Target, phosphoribosyl-AMP cyclohydrolase: MTHPVITAARFNEAGLIPAIAQQHDTGEVLMMAWMNAESIAESLSTGQVCYFSRSRGKLWRKGESSGHVQRLVEMRLDCDGDTLLLLVEQTGPACHTGAHNCFFRRVTKDGLEEIA

Starting binder, a nanobody: EVQLVESGGGLVQAGGSLRLSCAASGFTSDDTIMYWYRQAPGKEREWVAAINTGGTTNYADSVKGRFTISRDNSKNTVYLQMNSLKPEDTAVYYCNVLERRGLRITGDYWGQGTQVTVSS

Folding the sequences together gives this model.
């Protein structure tokens, strides 16, 4: 069964929609990645966030390698239908580097500074 | 009212097998996702396997091919068959059940854990 969110979503030419993951209780923005129709359906069915990896051309079940899964609390579609917000419960670090979120490099006047 | 009762842990030699069970009761929704997590001493709790009401399974890479999650919906019980056990599988294993209604989480329940020790 195709969920109405998949019909309402405005996928790009590659069949993808950007998805922002936010920690459900703190509001912390954890990461951004891409989803296709299949990954949306799997995320809703399993309650674990599944992305689409552009570099590998396949589904990416977040936390499959690290054990640091994102449990889907709520999925929201933006007003134009071209972006998803995923409220998640993140187990452990969200970033493959071990950082709590992927936005750990602050832009400064002269470069980039890592947020501790 | 919701109760999770875990069993099946113990001491086993490397290469051996164990079967964990988690009997769950008291849910008000038919939509549940059942998980196994584990936590080794000094480490963060990590996800091991998941199974939804329809029987769709997912596994952490570290256990694929060795562990099998299953559920018996008539008994509200989730199982973890652990084969080819390794010392690095030593951990407290936790049953976790996520209850949903209309895709909203209505309950998130944890068992007390059962110890699995794999000796070399």
């Amino acid at each position: 069964m195709t969920h109405p969110v998949i019909t309402a979503a405005r996928f790009n030419e590659a069949g993808l929609i950007p998805a922002i993951a936010q920690q459900h209780d703190t509001g912390e923005v954890l990461m951004m990645a891409w989803m296709n129709a299949e990954s949306i359906a799997e995320s809703l069915s399993t309650g674990q966030v599944c992305y689409f990896s552009r570099s590998r051309g396949k589904l990416w079940r977040k936390g499959e390698s690290s054990g640091h899964v994102q449990r889907l609390v709520e999925m929201r579609l933006d007003c134009d239908g071209d972006t998803l917000l995923l409220l998640v419960e993140q187990t452990g670090p969200a970033c493959h580097t071990g950082a709590h979120n992927c936005f750990f490099r602050r832009v400064t006047k002269d470069g980039l500074e890592e947020i501790a | 009212e919701v109760q999770l009762v875990e069993s099946g842990g113990g001491l086993v030699q490397a290469g051996g097998s164990l079967r964990l069970s988690c009997a769950a009761s008291g849910f008000t929704s038919d939509d549940t996702i059942m998980y196994w997590y584990r936590q080794a001493p000094g480490k963060e709790r990590e996800w091991v396997a998941a199974i939804n009401t329809g029987g769709t399974t997912n596994y952490a890479d570290s256990v694929k091919g060795r562990f099998t999650i299953s559920r018996d919906n008539s008994k509200n019980t989730v199982y973890l068959q652990m084969n080819s056990l390794k010392p690095e599988d030593t951990a407290v294993y936790y049953c976790n059940v996520l209850e949903r209604r209309g895709l909203r989480i209505t309950g998130d329940y944890w068992g007390q854990g059962t110890q699995v020790t794999v000796s070399s």

The site takes in a helix end and turn at target residues L44 to Q48, a loop around E64, and a strand carrying R71 and V73. Binder I33, N52 and R100 meet the helix end, framework W47, D61 and K64 meet the loop, and CDR3 residues N96, I105 and D108 meet the strand. Numbering is sequential along each chain and follows no antibody scheme. All structures and binding effects here, however plausible, are predicted rather than measured.

Step 1 is Y35→T in CDR1. The predicted complex is tighter than with the starting design. The tyrosine lies against target Q48 and R71, whereas threonine makes no lasting contact, so the contacts do not explain the gain. The ring may cost more to accommodate than it returns. T35 is carried forward.

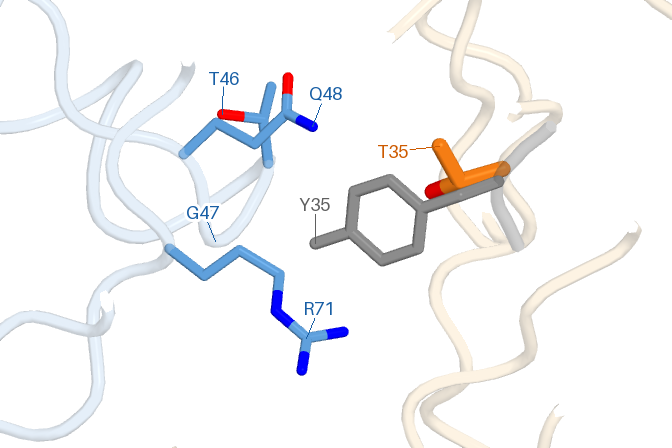
Y35→T, with the old side chain gray, the new one orange, and target T46, G47, Q48 and R71 blue. The close-ups each come from a single predicted structure, whose polar contacts are dashed; the text counts only contacts that most of the models share.

Step 2 is L103→T in CDR3. Benchmarked against the best design so far, it ranks far lower for predicted binding. Leucine grazes target H3, L44 and V73, and threonine grazes V73 and E74. The binder shifts, picking up contacts with target E42, T46 and S66, while binder N52 loses its hydrogen bonds to target S45 and binder W47 leaves target V69. Even a light hydrophobic contact may help position the loop. L103 stays.

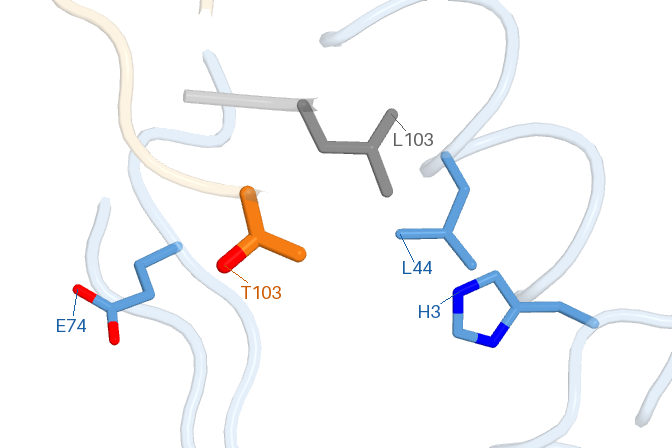
L103→T beside target H3, L44 and E74.

Step 3 is I105→F in CDR3. Carrying it, the binder is expected to interact far more weakly. Isoleucine rests on target V73, but the phenylalanine variant cannot be placed reliably, which leaves no new contacts to explain the loss. I105 is retained.

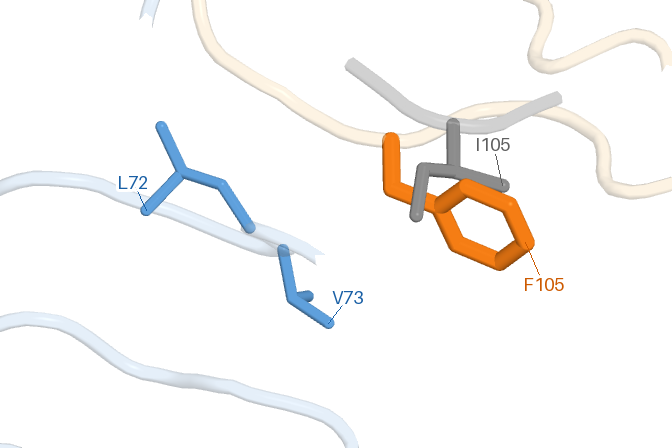
I105→F beside target L72 and V73.

Step 4, N58→L in CDR2, appears to boost predicted binding. Asparagine's hydrogen bond to target R61 gives way to leucine packing against target T46 and Q48, and binder W47 gains a hydrogen bond to that same Q48. Covering the carbon atoms of these polar residues is plausibly worth more than a hydrogen bond that competes with water. L58 joins T35.

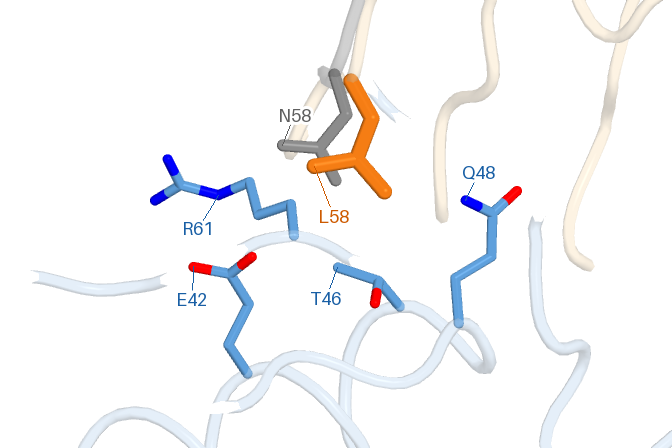
N58→L among target E42, T46, Q48 and R61.

Step 5 is I105→Y. The modelled complex is likely looser than with the best design so far. Isoleucine touches only target V73, while tyrosine spreads over R71, L72 and V73 and hydrogen-bonds to the L72 backbone. Binder L103 also settles on target L44. The added contacts do not account for the loss, although the two aromatic substitutions together suggest that a ring is too bulky here. Tyrosine is dropped.

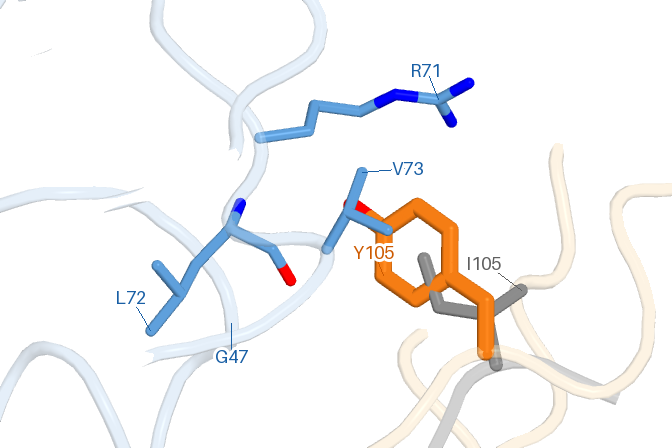
I105→Y with target G47, R71, L72 and V73.

Step 6 is R100→W in CDR3. The variant ranks far below the best design so far in computed binding. Arginine hydrogen-bonds to the backbone of target L44 and S45, and with tryptophan no dependable pose emerges. Free carbonyls at the end of a helix suit a flexible, positive donor, a role that a rigid indole probably cannot fill. R100 stays.

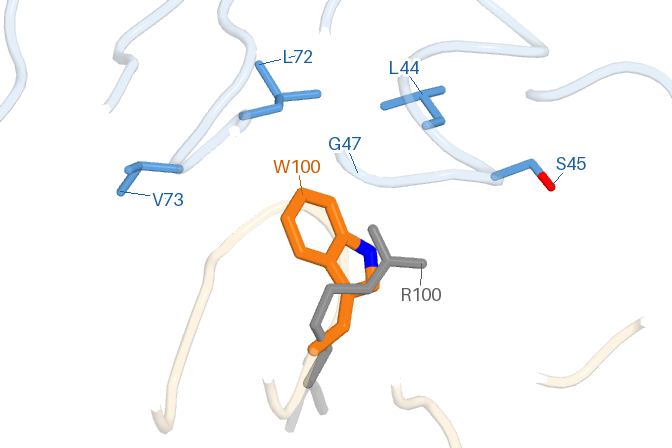
R100→W laid onto the earlier design's pose, near target L44, S45, G47, L72 and V73.

Step 7 combines L58→N, R100→Y and G102→R. With these, the predicted interaction is far weaker than that of the best design so far. The set removes the leucine that covers target T46 and Q48 and the arginine that holds the helix end, and it replaces a CDR3 glycine that has no stable contact. The resulting pose is uncertain, and this step cannot apportion the loss. None is kept.

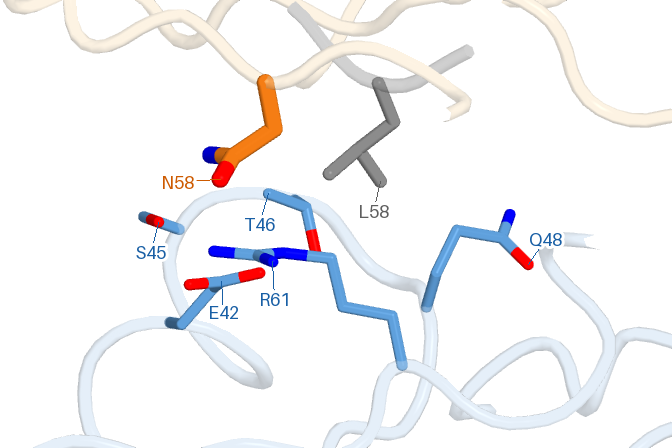
L58→N with target E42, S45, T46, Q48 and R61.

Step 8, R100→Y alone, appears to compromise binding severely in the prediction. Arginine's bonds to the backbone of target L44 and S45 have no identifiable replacement, as the binder again lacks a trustworthy placement. This substitution could by itself account for step 7, and it suggests that a single hydroxyl cannot stand in for a guanidinium group. Arginine remains.

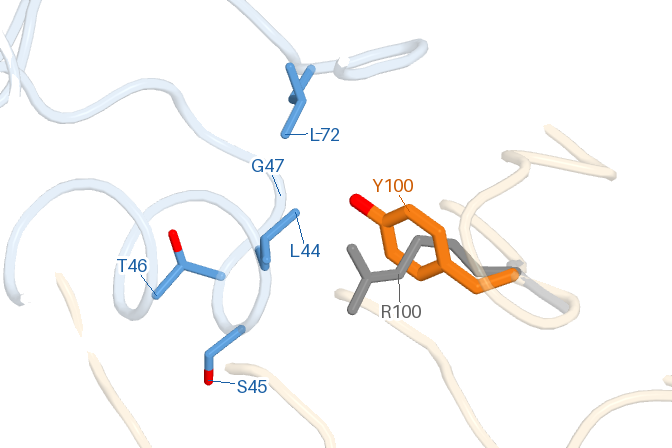
R100→Y laid onto the earlier design's pose, near target L44 to G47 and L72.

Step 9 combines T35→Y, I105→V and T106→I. The modelled complex is likely about as tight as with the best design so far. The restored tyrosine leans on target R71, valine keeps the contact with target V73 and adds a backbone-to-backbone hydrogen bond, and position 106 has no persistent contact either way. Binder L103 and R104 gain contacts with target L44 and E74 respectively, while binder R100 loses its bond to target S45. Given step 1, a cost from tyrosine may mask a benefit elsewhere, but nothing here isolates one. The set is not adopted.

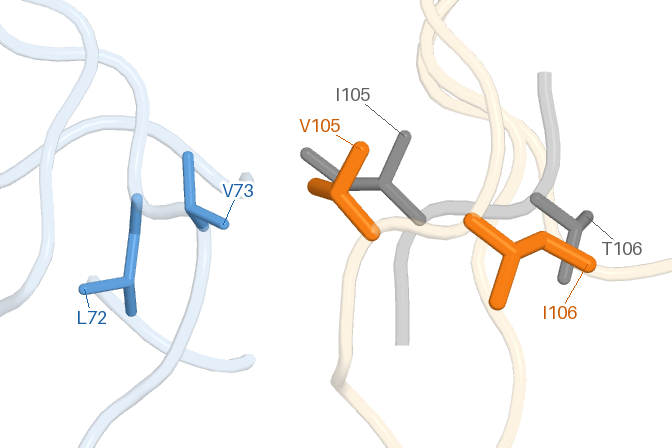
I105→V and T106→I beside target L72 and V73.

Step 10 is L58→Q. Against the best design so far, it ranks lower for predicted binding. Glutamine lies on target T46 and Q48 as leucine does, but binder W47 loses its hydrogen bond to Q48. Both amides tried here trail leucine, which suggests that the patch prefers a nonpolar cover. L58 stays.

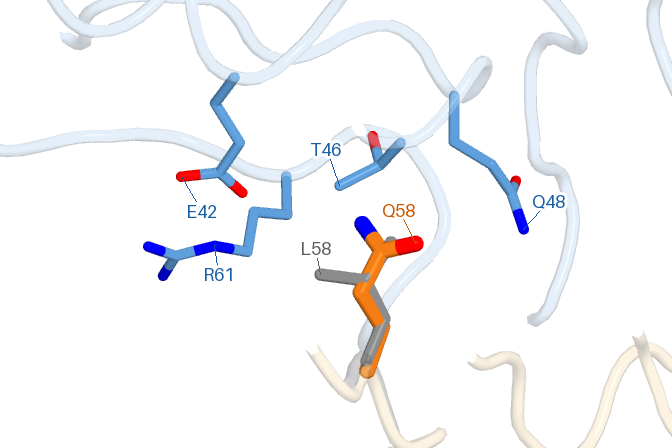
L58→Q among target E42, T46, Q48 and R61.

Step 11 is Y59→V in CDR2. Carrying it, the binder is expected to roughly match the best design so far. Either residue only brushes target E64, and binder K64 loses its packing on that glutamate at no evident cost. Position 59 seems peripheral, and the substitution is left out.

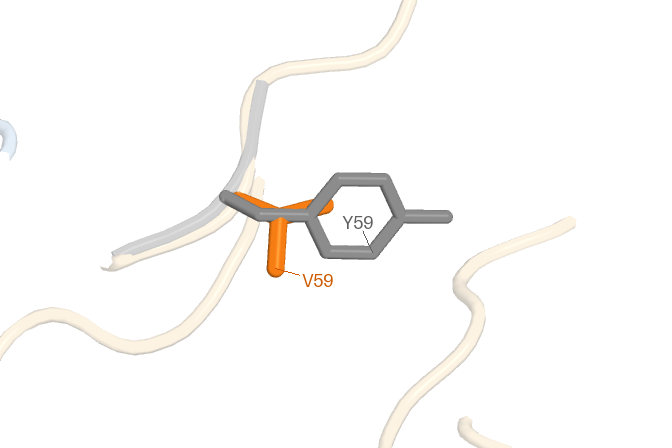
Y59→V, with no target residue near enough to be drawn.

Step 12, L58→I, appears to weaken computed binding. Isoleucine keeps the contacts with target T46 and Q48 and adds R61, so the contacts offer no clear cause. Since the two residues are isomers, shape probably matters as well as hydrophobicity, with branching next to the backbone fitting less comfortably. Leucine is retained.

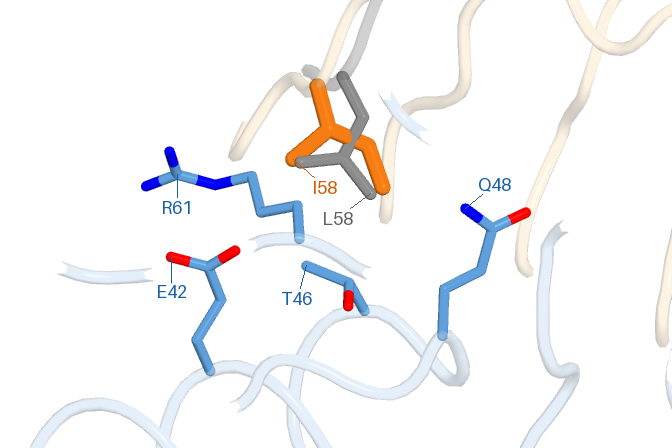
L58→I among target E42, T46, Q48 and R61.

Step 13 combines Y59→M, L98→F and I105→V. The predicted complex is tighter than with the best design so far. Methionine, like tyrosine, only skims target E64. In CDR3, L98 hardly reaches target R71, whereas F98 packs against both R71 and E89, and V105 again adds a backbone hydrogen bond to its contact with target V73. Binder Y37 now packs against and hydrogen-bonds to target R71, and binder L103 rests on target L44. Aromatic rings pair well with arginine, so F98 is a plausible contributor, but the gain belongs to the set. All three are carried forward.

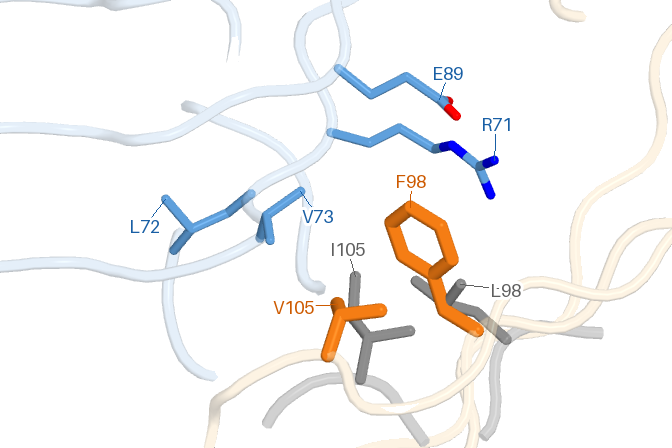
I105→V and L98→F with target R71, L72, V73 and E89.

Step 14 is D108→I in CDR3. Benchmarked against the new best design, it ranks far lower for predicted binding. Aspartate forms a salt bridge with target R71 while sitting near the like charge of target E89. Isoleucine makes only glancing contact with target H24 and E89. Binder T35 now engages R71, and the packing of binder Y37 moves from R71 to target T91. A hydrophobic group is probably ill suited to this charged corner. D108 stays.

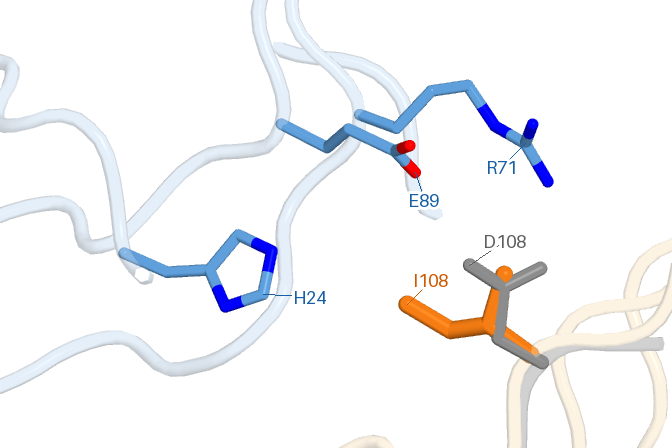
D108→I near target H24, R71 and E89.

Step 15 is D108→N. With it, the modelled interaction about matches that of the best design so far. The salt bridge to target R71 goes, but the like-charge approach to target E89 becomes a hydrogen bond, and the two effects may cancel. Read with step 14, this suggests that polarity matters more here than charge. D108 is kept.

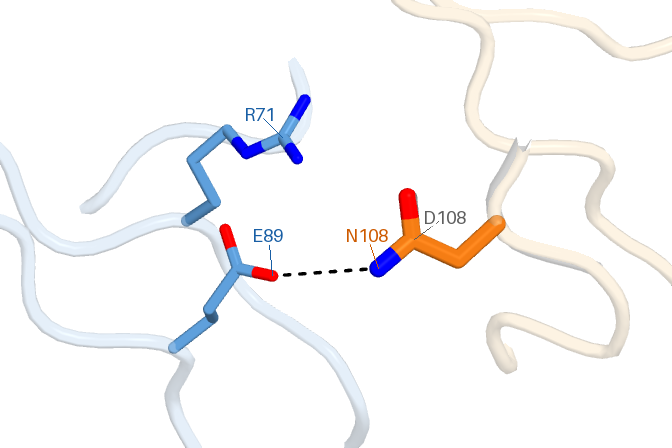
D108→N near target R71 and E89.

Step 16, combining N96→Y, F98→M and D108→N, appears to compromise predicted binding heavily. All three original residues engage target R71, through a hydrogen bond, packing and a salt bridge respectively, and the variant has no reliable pose. Since D108→N alone is about neutral, suspicion falls on the other two substitutions or on disturbing three partners of one arginine at once. The set is discarded.

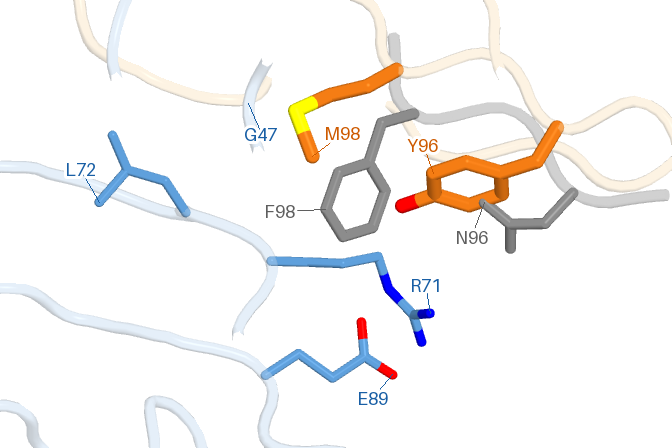
F98→M and N96→Y with target G47, R71, L72 and E89.

Step 17 is T56→N in CDR2. The predicted complex is likely no tighter or looser than with the best design so far. Threonine lightly touches target T46, and asparagine hydrogen-bonds to target S45. The new bond may only repay the cost of shedding water. T56 stays.

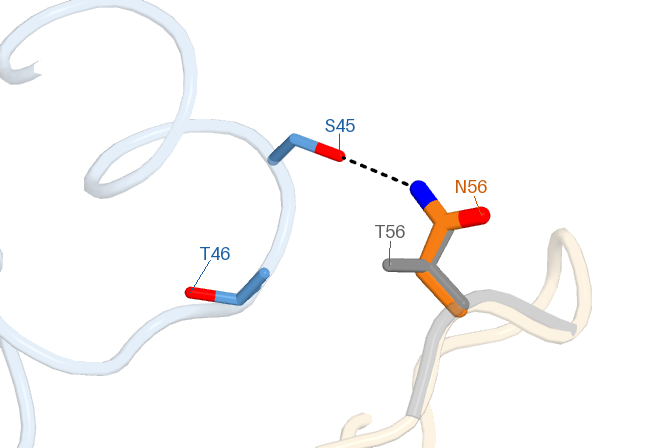
T56→N beside target S45 and T46.

The overall best is the design from step 13, which carries Y35→T, N58→L, Y59→M, L98→F and I105→V and is predicted to bind far better than the start.

Final binder: EVQLVESGGGLVQAGGSLRLSCAASGFTSDDTIMTWYRQAPGKEREWVAAINTGGTTLMADSVKGRFTISRDNSKNTVYLQMNSLKPEDTAVYYCNVFERRGLRVTGDYWGQGTQVTVSS

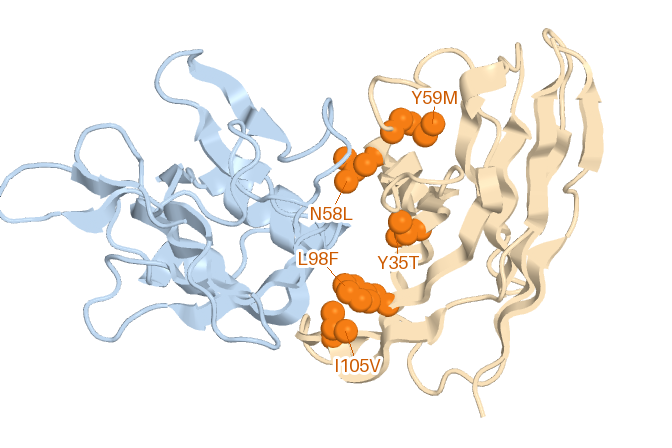
The whole final complex, with the target pale blue, the binder pale orange and the side chains that differ from the start as orange spheres.

The predictions favor a binder that surrounds target R71 with aromatic and polar groups, here Y37, N96, F98 and D108. Binder position 108 accepts aspartate or asparagine, and at position 35 the small threonine does better than tyrosine. Against target V73, they favor a compact branched residue at binder position 105, with the valine designs also pairing backbone to backbone.

At the target's helix end, the favored binder residues are arginine at 100 for the backbone carbonyls, leucine at 103 beside target L44, and leucine at 58 over target T46 and Q48. Binder I33, W47 and N52 also contact this region, and binder D61 and K64 hold the loop at target E64, though no step tests alternatives to these five. Binder positions 56 and 59 seem tolerant.

The predictions disfavor aromatic rings at binder positions 100 and 105, threonine at 103, an amide or isoleucine at 58, isoleucine at 108, and the joint replacement of N96, F98 and D108. Extra contacts alone are a poor guide on this surface, where side-chain shape and polarity appear to count for more.